Q: The target is an N-acetyltransferase from Propionibacteriaceae.

Target sequence: MDGPISRQDGRVTRTIEDLFPPFGVTITCGPLSMRPLRESDAPGFEDAVRTHGIYDDGRVMPFLTPWADAGDRIGVNLLQQLLWSNWATFSPDQWQLPFRVEFEGRFVGVQDVFTRTPFLATRTLETGSWLLRPEQGRGTGTLMRQAVCAFAFDDLGAERMASGAFLGNERSLGVSRKVGYVPNGVHRLPQPDGEGWREELQLLLTPDAFVRPSDPVVCTGVDAFRRFIGLDAESDAPS

Starting minibinder: MKEKITLADLYYQARDIILDAIEQGLSIRQIKEKLREFLRRYYDDEIAENALQDLMFEFRGLFFMYGVSKE

Modelled complex:
């Protein structure tokens, strides 16, 4: 009477973070907490961006595309154009962690870290970030950049962090200077209105130049993430 | 004389070029060449190449989703 049954078939035994370790990465630093954006965040994300905006007082559009101007399409575009494609293509050579950022429990923006070039070959990661407009100019942009850079240097073994900011985006350039980035070249890119070009200052940060936050940076889910992206395939006891 | 294009129009036209090329069965390398030709209508070589790198990165998910070959 012994039919084929699965031994140890109890309850659901693995979490989504067990299946996909990138979802399990958290970063905290004092009042700041960061975790990857998830599909359930999309309605609140859209509402916040539509209500508050993300451009500074001059309405400078600092991105390749005007995604924040998409109105009632912001949420579905986040799902289709960022989250789903990113998770589906996530691999040791190509990945992105778009962190949802909270300050004192309030959603304030996004801090991204990603591979422009294969991390295992270059030990370089790149960042992008933005804040809801009411949250700008308060030091939060510096703090979230410091937190993600500490994660990259201390937990992932990055040797360089790259960033870019268009000349004229003084808030972004100010954050980079406070964190310890230095100029590393200039790229010409199209203007949003089609009238000529704008310059993007390339920025580079090394561990020696990195200005750390005053609060400790605490990260969770790191061991599983390192294995998932190929850093610790042999992380058990070396001989 | 270079034509003019907004970034919004650039994005949507690039997306259309990519989707059409995928339907034709073109590789990532061939798509990159079509995008380079498109961008050079609007920009000199330096700006076109920088924008091309950004567009290829932006649309990397489409290449995976539709199984586009590298070669």
């Amino acid at each position: 009477m012994d039919g084929p049954i699965s031994r140890q078939d109890g309850r659901v035994t693995r979490t989504i973070e067990d299946l996909f370790p990138p979802f399990g990465v958290t970063i905290t630093c004092g009042p700041l907490s960061m975790r990857p954006l998830r599909e359930s965040d999309a309605p609140g994300f859209e509402d916040a961006v539509r209500t508050h905006g993300i451009y500074d007082d001059g309405r400078v559009m600092p991105f390749l595309t005007p995604w924040a101007d998409a109105g009632d399409r912001i949420g579905v575009n986040l799902l289709q154009q960022l989250l789903w494609s990113n998770w589906a293509t996530f691999s040791p050579d190509q990945w992105q962690l778009p962190f949802r950022v909270e300050f004192e429990g309030r959603f304030v923006g996004v801090q991204d870290v990603f591979t422009r070039t294969p991390f295992l070959a270059t030990r370089t990661l790149e960042t992008g970030s933005w804040l809801l407009r009411p949250e700008q100019g308060r030091g939060t942009g510096t703090l979230m950049r410091q937190a993600v850079c500490a994660f990259a240097f201390d937990d992932l073994g990055a040797e360089r962090m790259a960033s870019g900011a268009f000349l004229g985006n003084e808030r972004s350039l100010g954050v980079s200077r406070k964190v310890g980035y230095v100029p590393n070249g200039v790229h010409r890119l199209p203007q949003p209105d089609g009238e000529g070009w704008r310059e993007e200052l390339q920025l580079l940060l090394t561990p020696d130049a990195f200005v750390r936050p005053s609060d400790p940076v605490v990260c969770t889910g790191v061991d599983a993430f390192r294995r998932f992206i190929g850093l610790d395939a042999e992380s058990d006891a070396p001989s | 004389m270079k034509e003019k294009i907004t970034l919004a129009d650039l994005y949507y036209q690039a997306r259309d070029i990519i989707l059409d090329a995928i339907e034709q069965g073109l590789s990532i390398r061939q798509i990159k060449e079509k995008l380079r030709e498109f961008l050079r209508r609007y920009y000199d070589d330096e700006i076109a190449e920088n924008a091309l790198q950004d567009l290829m990165f932006e649309f990397r998910g489409l290449f995976f989703m539709y199984g586009v070959s590298k070669e």

A: All structures and binding outcomes here are computed predictions, not laboratory measurements.

Q: Would Y11L/R60E be a step backward for this binder?

A: Yes, predicted binding worsens sharply, and the variant cannot be placed reliably. Binder Tyr11 originally contacts target Thr65 and hydrogen-bonds to Gln81, while binder Arg60 meets target Gln94 and hydrogen-bonds to Gln96. Leucine lacks the hydroxyl, and glutamate reverses the charge; either could be responsible.

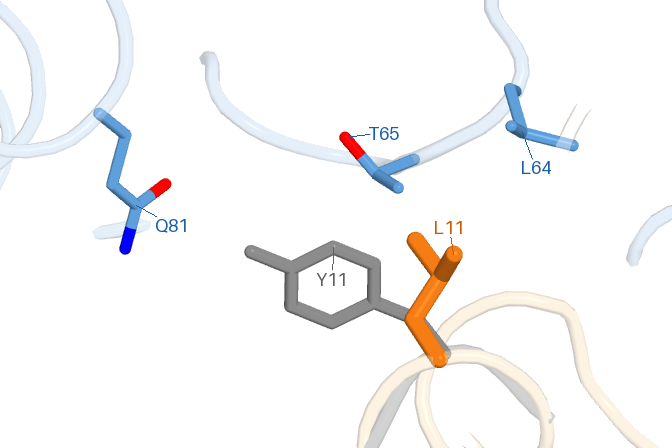
Y11L overlaid on the parent's pose, with the old side chain gray, the new one orange, and target Leu64, Thr65 and Gln81 blue. These views use one predicted model apiece and draw its polar contacts as dashes; the text goes by what most predictions agree on, which may be fewer bonds.

Q: Does L7M/R60E improve complementarity with the target?

A: No, modelled binding is far worse, with no dependable pose. Binder Leu7, in helix 1, normally rests against target Leu64 and Pro192, with a backbone hydrogen bond to the latter. The recurrence of R60E makes it the suspect, though it is not isolated.

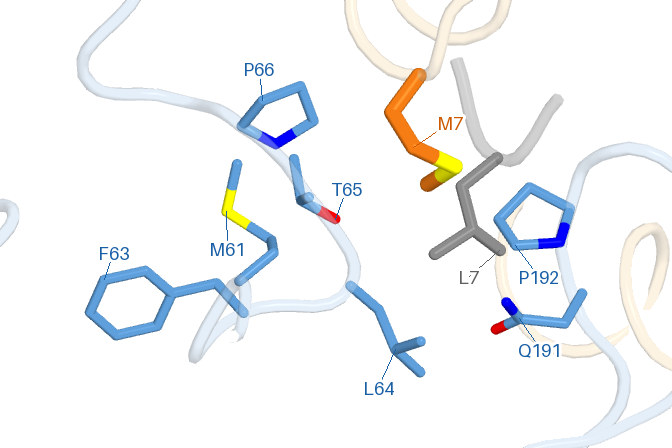
L7M with nearby target residues, including Phe63, Leu64 and Pro192.

Q: Would G61H disrupt binding?

A: No, it greatly enhances predicted binding, and this variant becomes the parent. Binder Gly61, in helix 3, only grazes target Ser85 and Thr89. Histidine reaches Ser85 and Asn86 and hydrogen-bonds to Thr89. Filling this polar space apparently outweighs the lost contact between binder Thr6 and target Asp193.

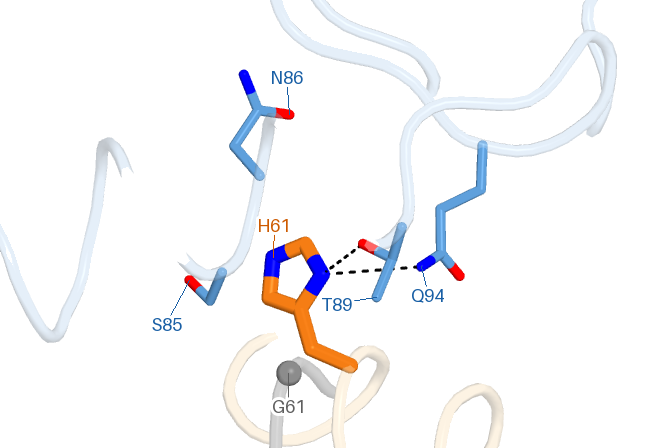
G61H with target Ser85, Asn86, Thr89 and Gln94.

Q: Would A51Q/F64S set the binder back?

A: Yes, severely in the prediction, which finds no convincing placement. In the parent, binder Ala51 sits against target Pro190, and binder Phe64 against target Thr89. Glutamine might crowd the proline and serine removes a ring, but this variant cannot separate the effects.

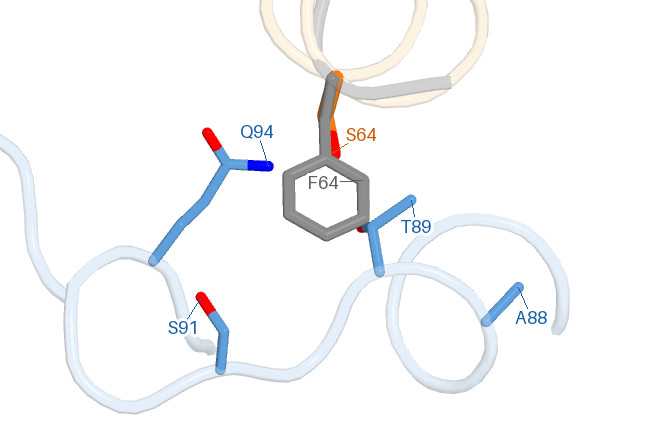
F64S overlaid on the parent's pose, near target Thr89 and Gln94.

Q: Does N50R improve the fit?

A: No, computed binding falls steeply and the pose becomes uncertain. Binder Asn50 touches target His187 and hydrogen-bonds to the backbone of Arg188. A long, positive arginine probably cannot reproduce that short amide's geometry.

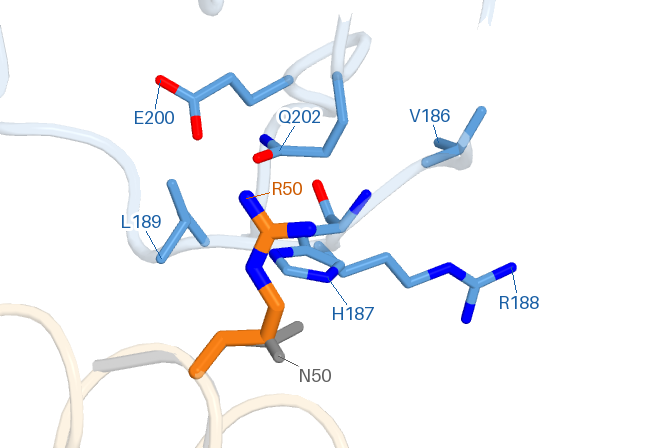
N50R overlaid on the parent's pose, near target His187 and Arg188.

Q: Would L7W/I47M disrupt binding?

A: Yes, predicted binding suffers badly. Binder Trp7 keeps leucine's contacts and adds a hydrogen bond to target Thr65, while binder Met47 keeps isoleucine's partners. Binder Thr6 regains target Asp193, but binder Tyr11 and Ala51 lose target Thr65 and Pro190, respectively. The larger ring may displace its neighbours, though methionine could also contribute.

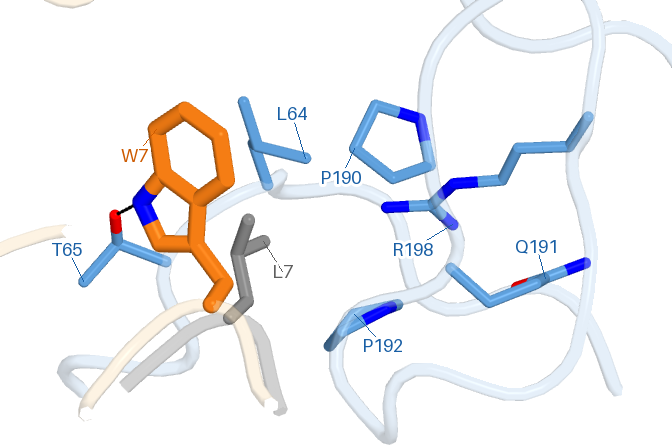
L7W with target Leu64, Thr65, Pro190 and Pro192.

Q: Would F64S alone be a step backward?

A: No, a predicted step forward, and it joins the parent. Binder Ser64 keeps phenylalanine's contact with target Thr89 and adds a hydrogen bond to Gln94, suggesting that a small hydroxyl suits this polar patch. Binder Leu7 also gains target Gln191. This implicates A51Q in the earlier paired setback.

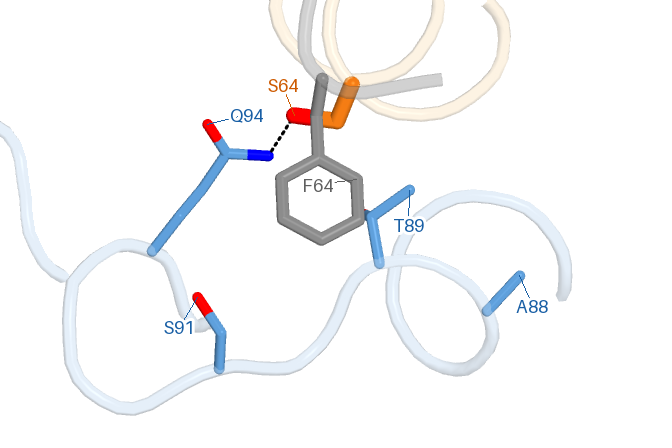
F64S with target Ala88, Thr89, Ser91 and Gln94.

Q: Does D54N improve complementarity?

A: No, modelled binding is much worse, without a trustworthy pose. Binder Asp54 only brushes target Leu64, Arg116 and Leu189, but charge acts at a distance, so neutral asparagine may forfeit an attraction to Arg116.

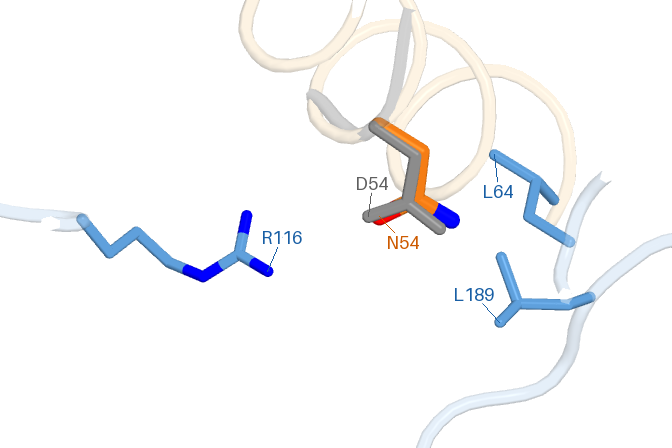
D54N overlaid on the parent's pose, near target Leu64, Arg116 and Leu189.

Q: Would Y11W/D54E disturb binding?

A: No, predicted binding improves, and both changes carry forward. Binder Trp11 contacts target Thr65 and Gln81, where the parent's tyrosine meets only Thr65. Binder Glu54, longer than aspartate, reaches target Phe63 and forms a salt bridge with Arg116, despite approaching the negative Glu200. Either change, or both, could supply the gain.

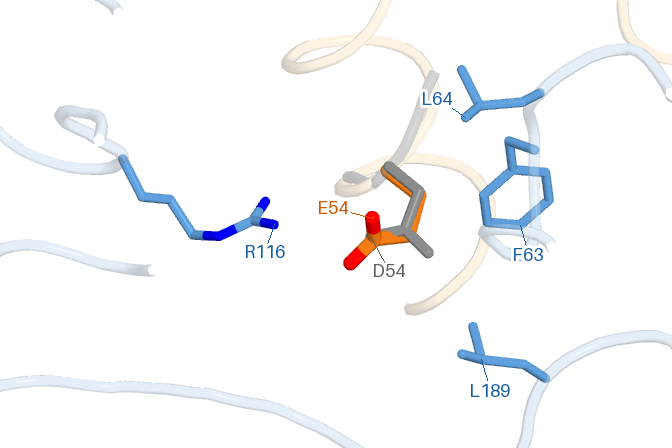
D54E with target Phe63, Leu64, Arg116 and Leu189.

Q: Would E46Y/R60N be a step backward?

A: Yes, a large one, with no reliable complex predicted. Binder Glu46 lies against target Arg188, and tyrosine removes its complementary charge. At binder position 60, asparagine may be too short to reach target Gln96. Their shares of the loss are unclear.

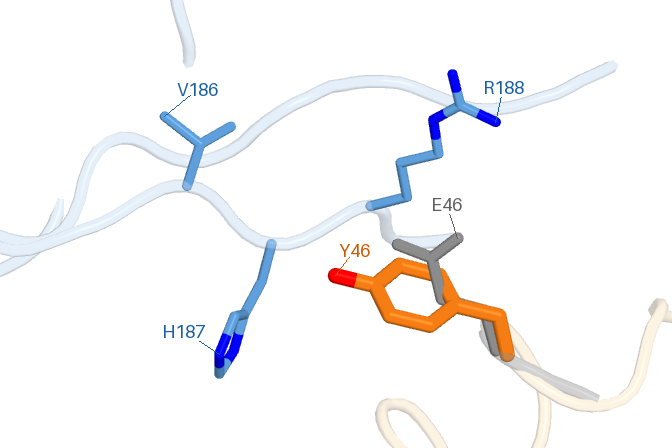
E46Y overlaid on the parent's pose, near target Val186, His187 and Arg188.

Q: Does I47V improve the fit?

A: No, expected binding is essentially unchanged, so the parent stays. Like binder Ile47, valine nestles against target Arg188, Leu189, Pro190 and Trp197. A slightly smaller branched hydrophobic residue seems sufficient.

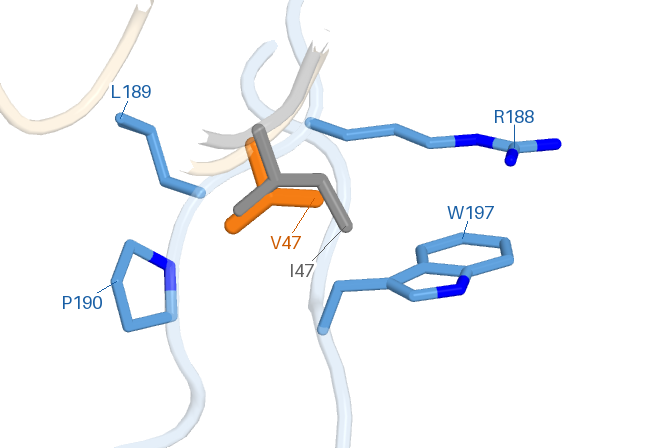
I47V with target Arg188, Leu189, Pro190 and Trp197.

Q: Would E54Y disrupt binding?

A: Yes, heavily, according to the prediction. Binder Tyr54 merely skims target Leu64, giving up the Phe63 contact and Arg116 salt bridge, and binder Met65 loses target Ser85. Together with D54N, this suggests that position 54 needs negative charge.

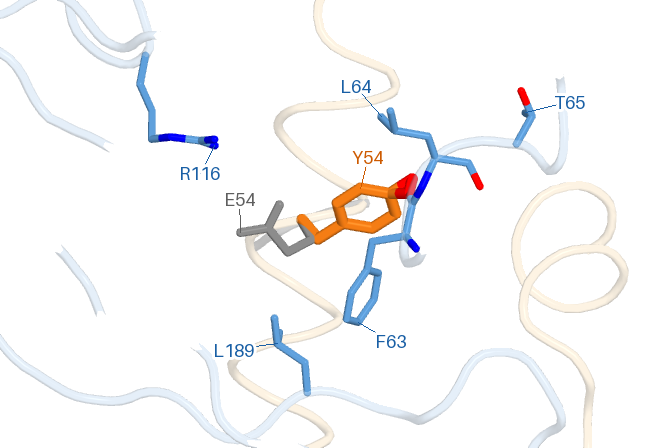
E54Y with target Phe63, Leu64 and Arg116.

Q: Would L10M set the binder back?

A: No, the prediction is more like standing still, and leucine stays. Binder Leu10 contacts target Phe63, whereas methionine only grazes Leu64, so that particular contact appears dispensable.

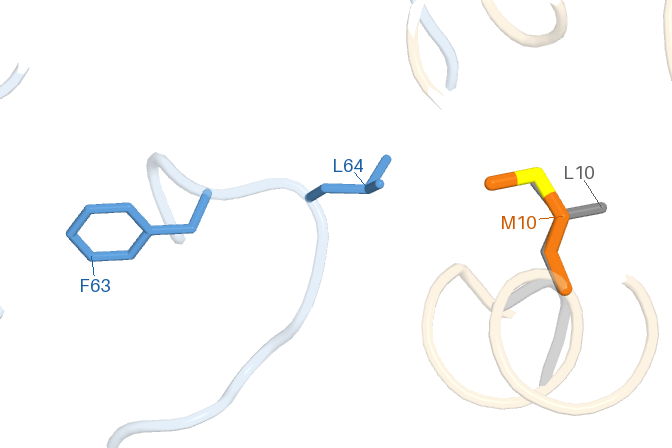
L10M with target Phe63 and Leu64.

Q: Does T6N/A8T improve complementarity?

A: No, computed binding is about the same, and neither change is kept. Binder Asn6 meets target Asp193 as threonine does, while binder Thr8 has less contact with target Pro66 than alanine has. Both positions seem tolerant.

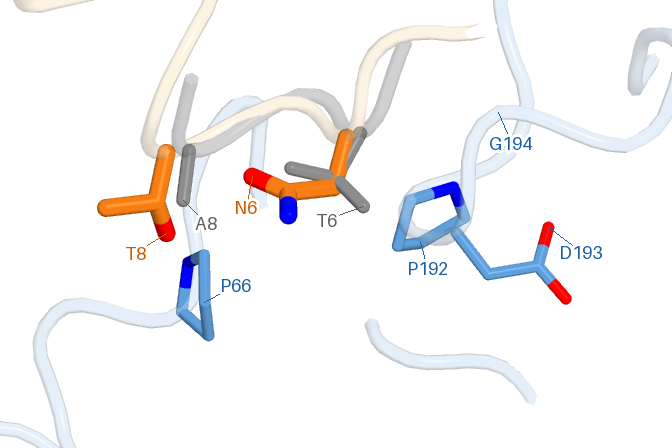
T6N/A8T with target Pro66, Pro192, Asp193 and Gly194.

Q: Would W11F/H61G disrupt binding?

A: Yes, predicted binding weakens. Binder Phe11 retains target Thr65 but loses Gln81. Binder Gly61 gives up histidine's snug contact with target Ser85 and Asn86 and its hydrogen bonds to Thr89 and Gln94; binder Met65 also loses Ser85. The earlier G61H gain suggests that removing histidine matters, though W11F may contribute.

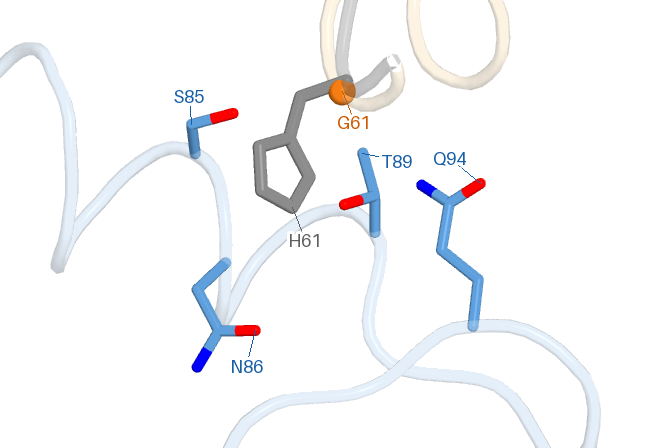
H61G with target Ser85, Asn86, Thr89 and Gln94.

Q: Would D16E/I47V be a step backward?

A: No, modelled binding holds level, and the parent remains. Binder position 16 makes no lasting target contact with either acid, and binder Val47 again preserves isoleucine's partners.

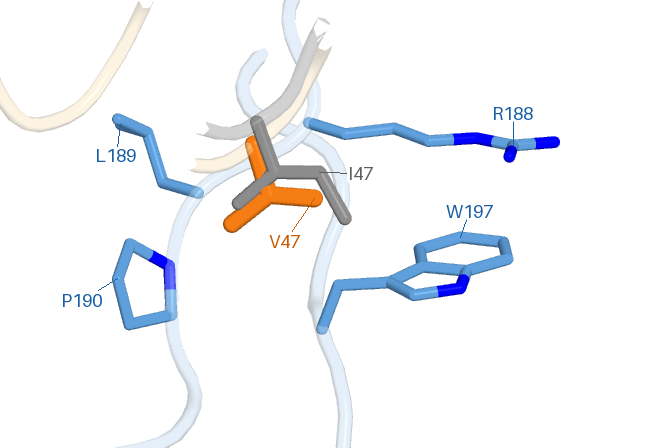
I47V with target Arg188, Leu189, Pro190 and Trp197.

Q: Does R60W improve the fit?

A: No, predicted binding drops sharply, leaving no credible pose. Binder Arg60 lies along target Gln94 and hydrogen-bonds to Gln96. A rigid, bulky indole probably cannot match that flexible reach.

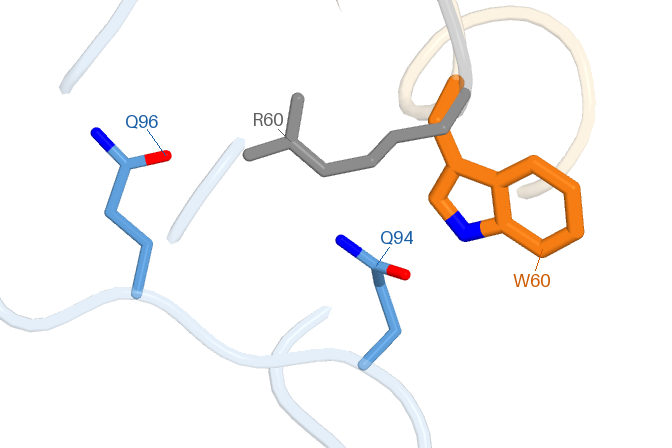
R60W with target Gln94 and Gln96.

Q: Would R60F disrupt binding?

A: Yes, computed binding is far worse, and placement is again uncertain. Phenylalanine's ring cannot replace the hydrogen bond to target Gln96. Every replacement tried at binder position 60 is consistent with a need for arginine's length, charge or hydrogen-bond donors.

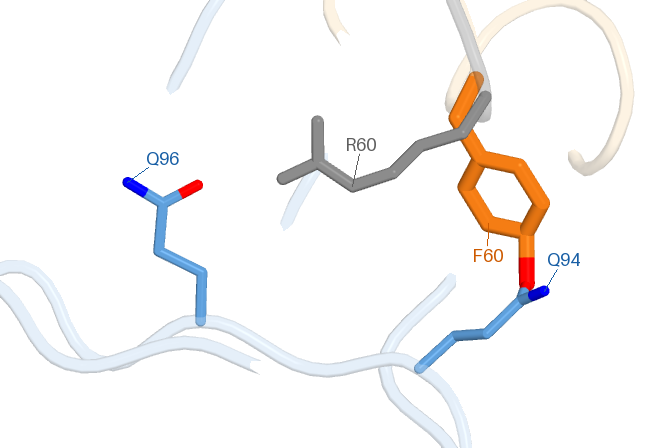
R60F with target Gln94 and Gln96.

Q: Which design comes out best overall?

A: The one carrying Y11W/D54E/G61H/F64S, with a confidently modelled interface and far better predicted binding than the start.

Final sequence: MKEKITLADLWYQARDIILDAIEQGLSIRQIKEKLREFLRRYYDDEIAENALQELMFEFRHLFSMYGVSKE

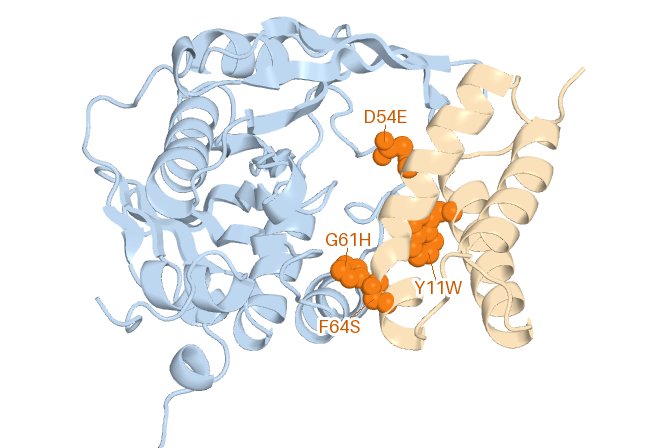
The final complex, with the target pale blue, the binder pale orange, and side chains that differ from the start as orange spheres.

Q: What does this target want from a binder?

A: The predictions favor hydrogen-bonding side chains facing target Thr89, Gln94 and Gln96: on the binder, a long Arg60, a space-filling His61 and a small Ser64. They also favor an acid at binder position 54 near target Arg116, and the short amide of binder Asn50 against the backbone of target Arg188.

Hydrophobic contacts complete the modelled interface. Binder Leu7, Ala51 and isoleucine or valine at 47 meet the target loop around Pro190. Binder Trp11, favored together with Glu54, spans target Thr65 and Gln81, and binder Phe57, never varied, lies against target Phe114 and Arg116.

Binder positions 6, 8, 10 and 16 appear to tolerate modest changes. The predictions argue against replacing Arg60, neutralizing position 54 or putting arginine at 50, and, less certainly because the evidence comes from paired changes, against adding bulk at 7 or 51.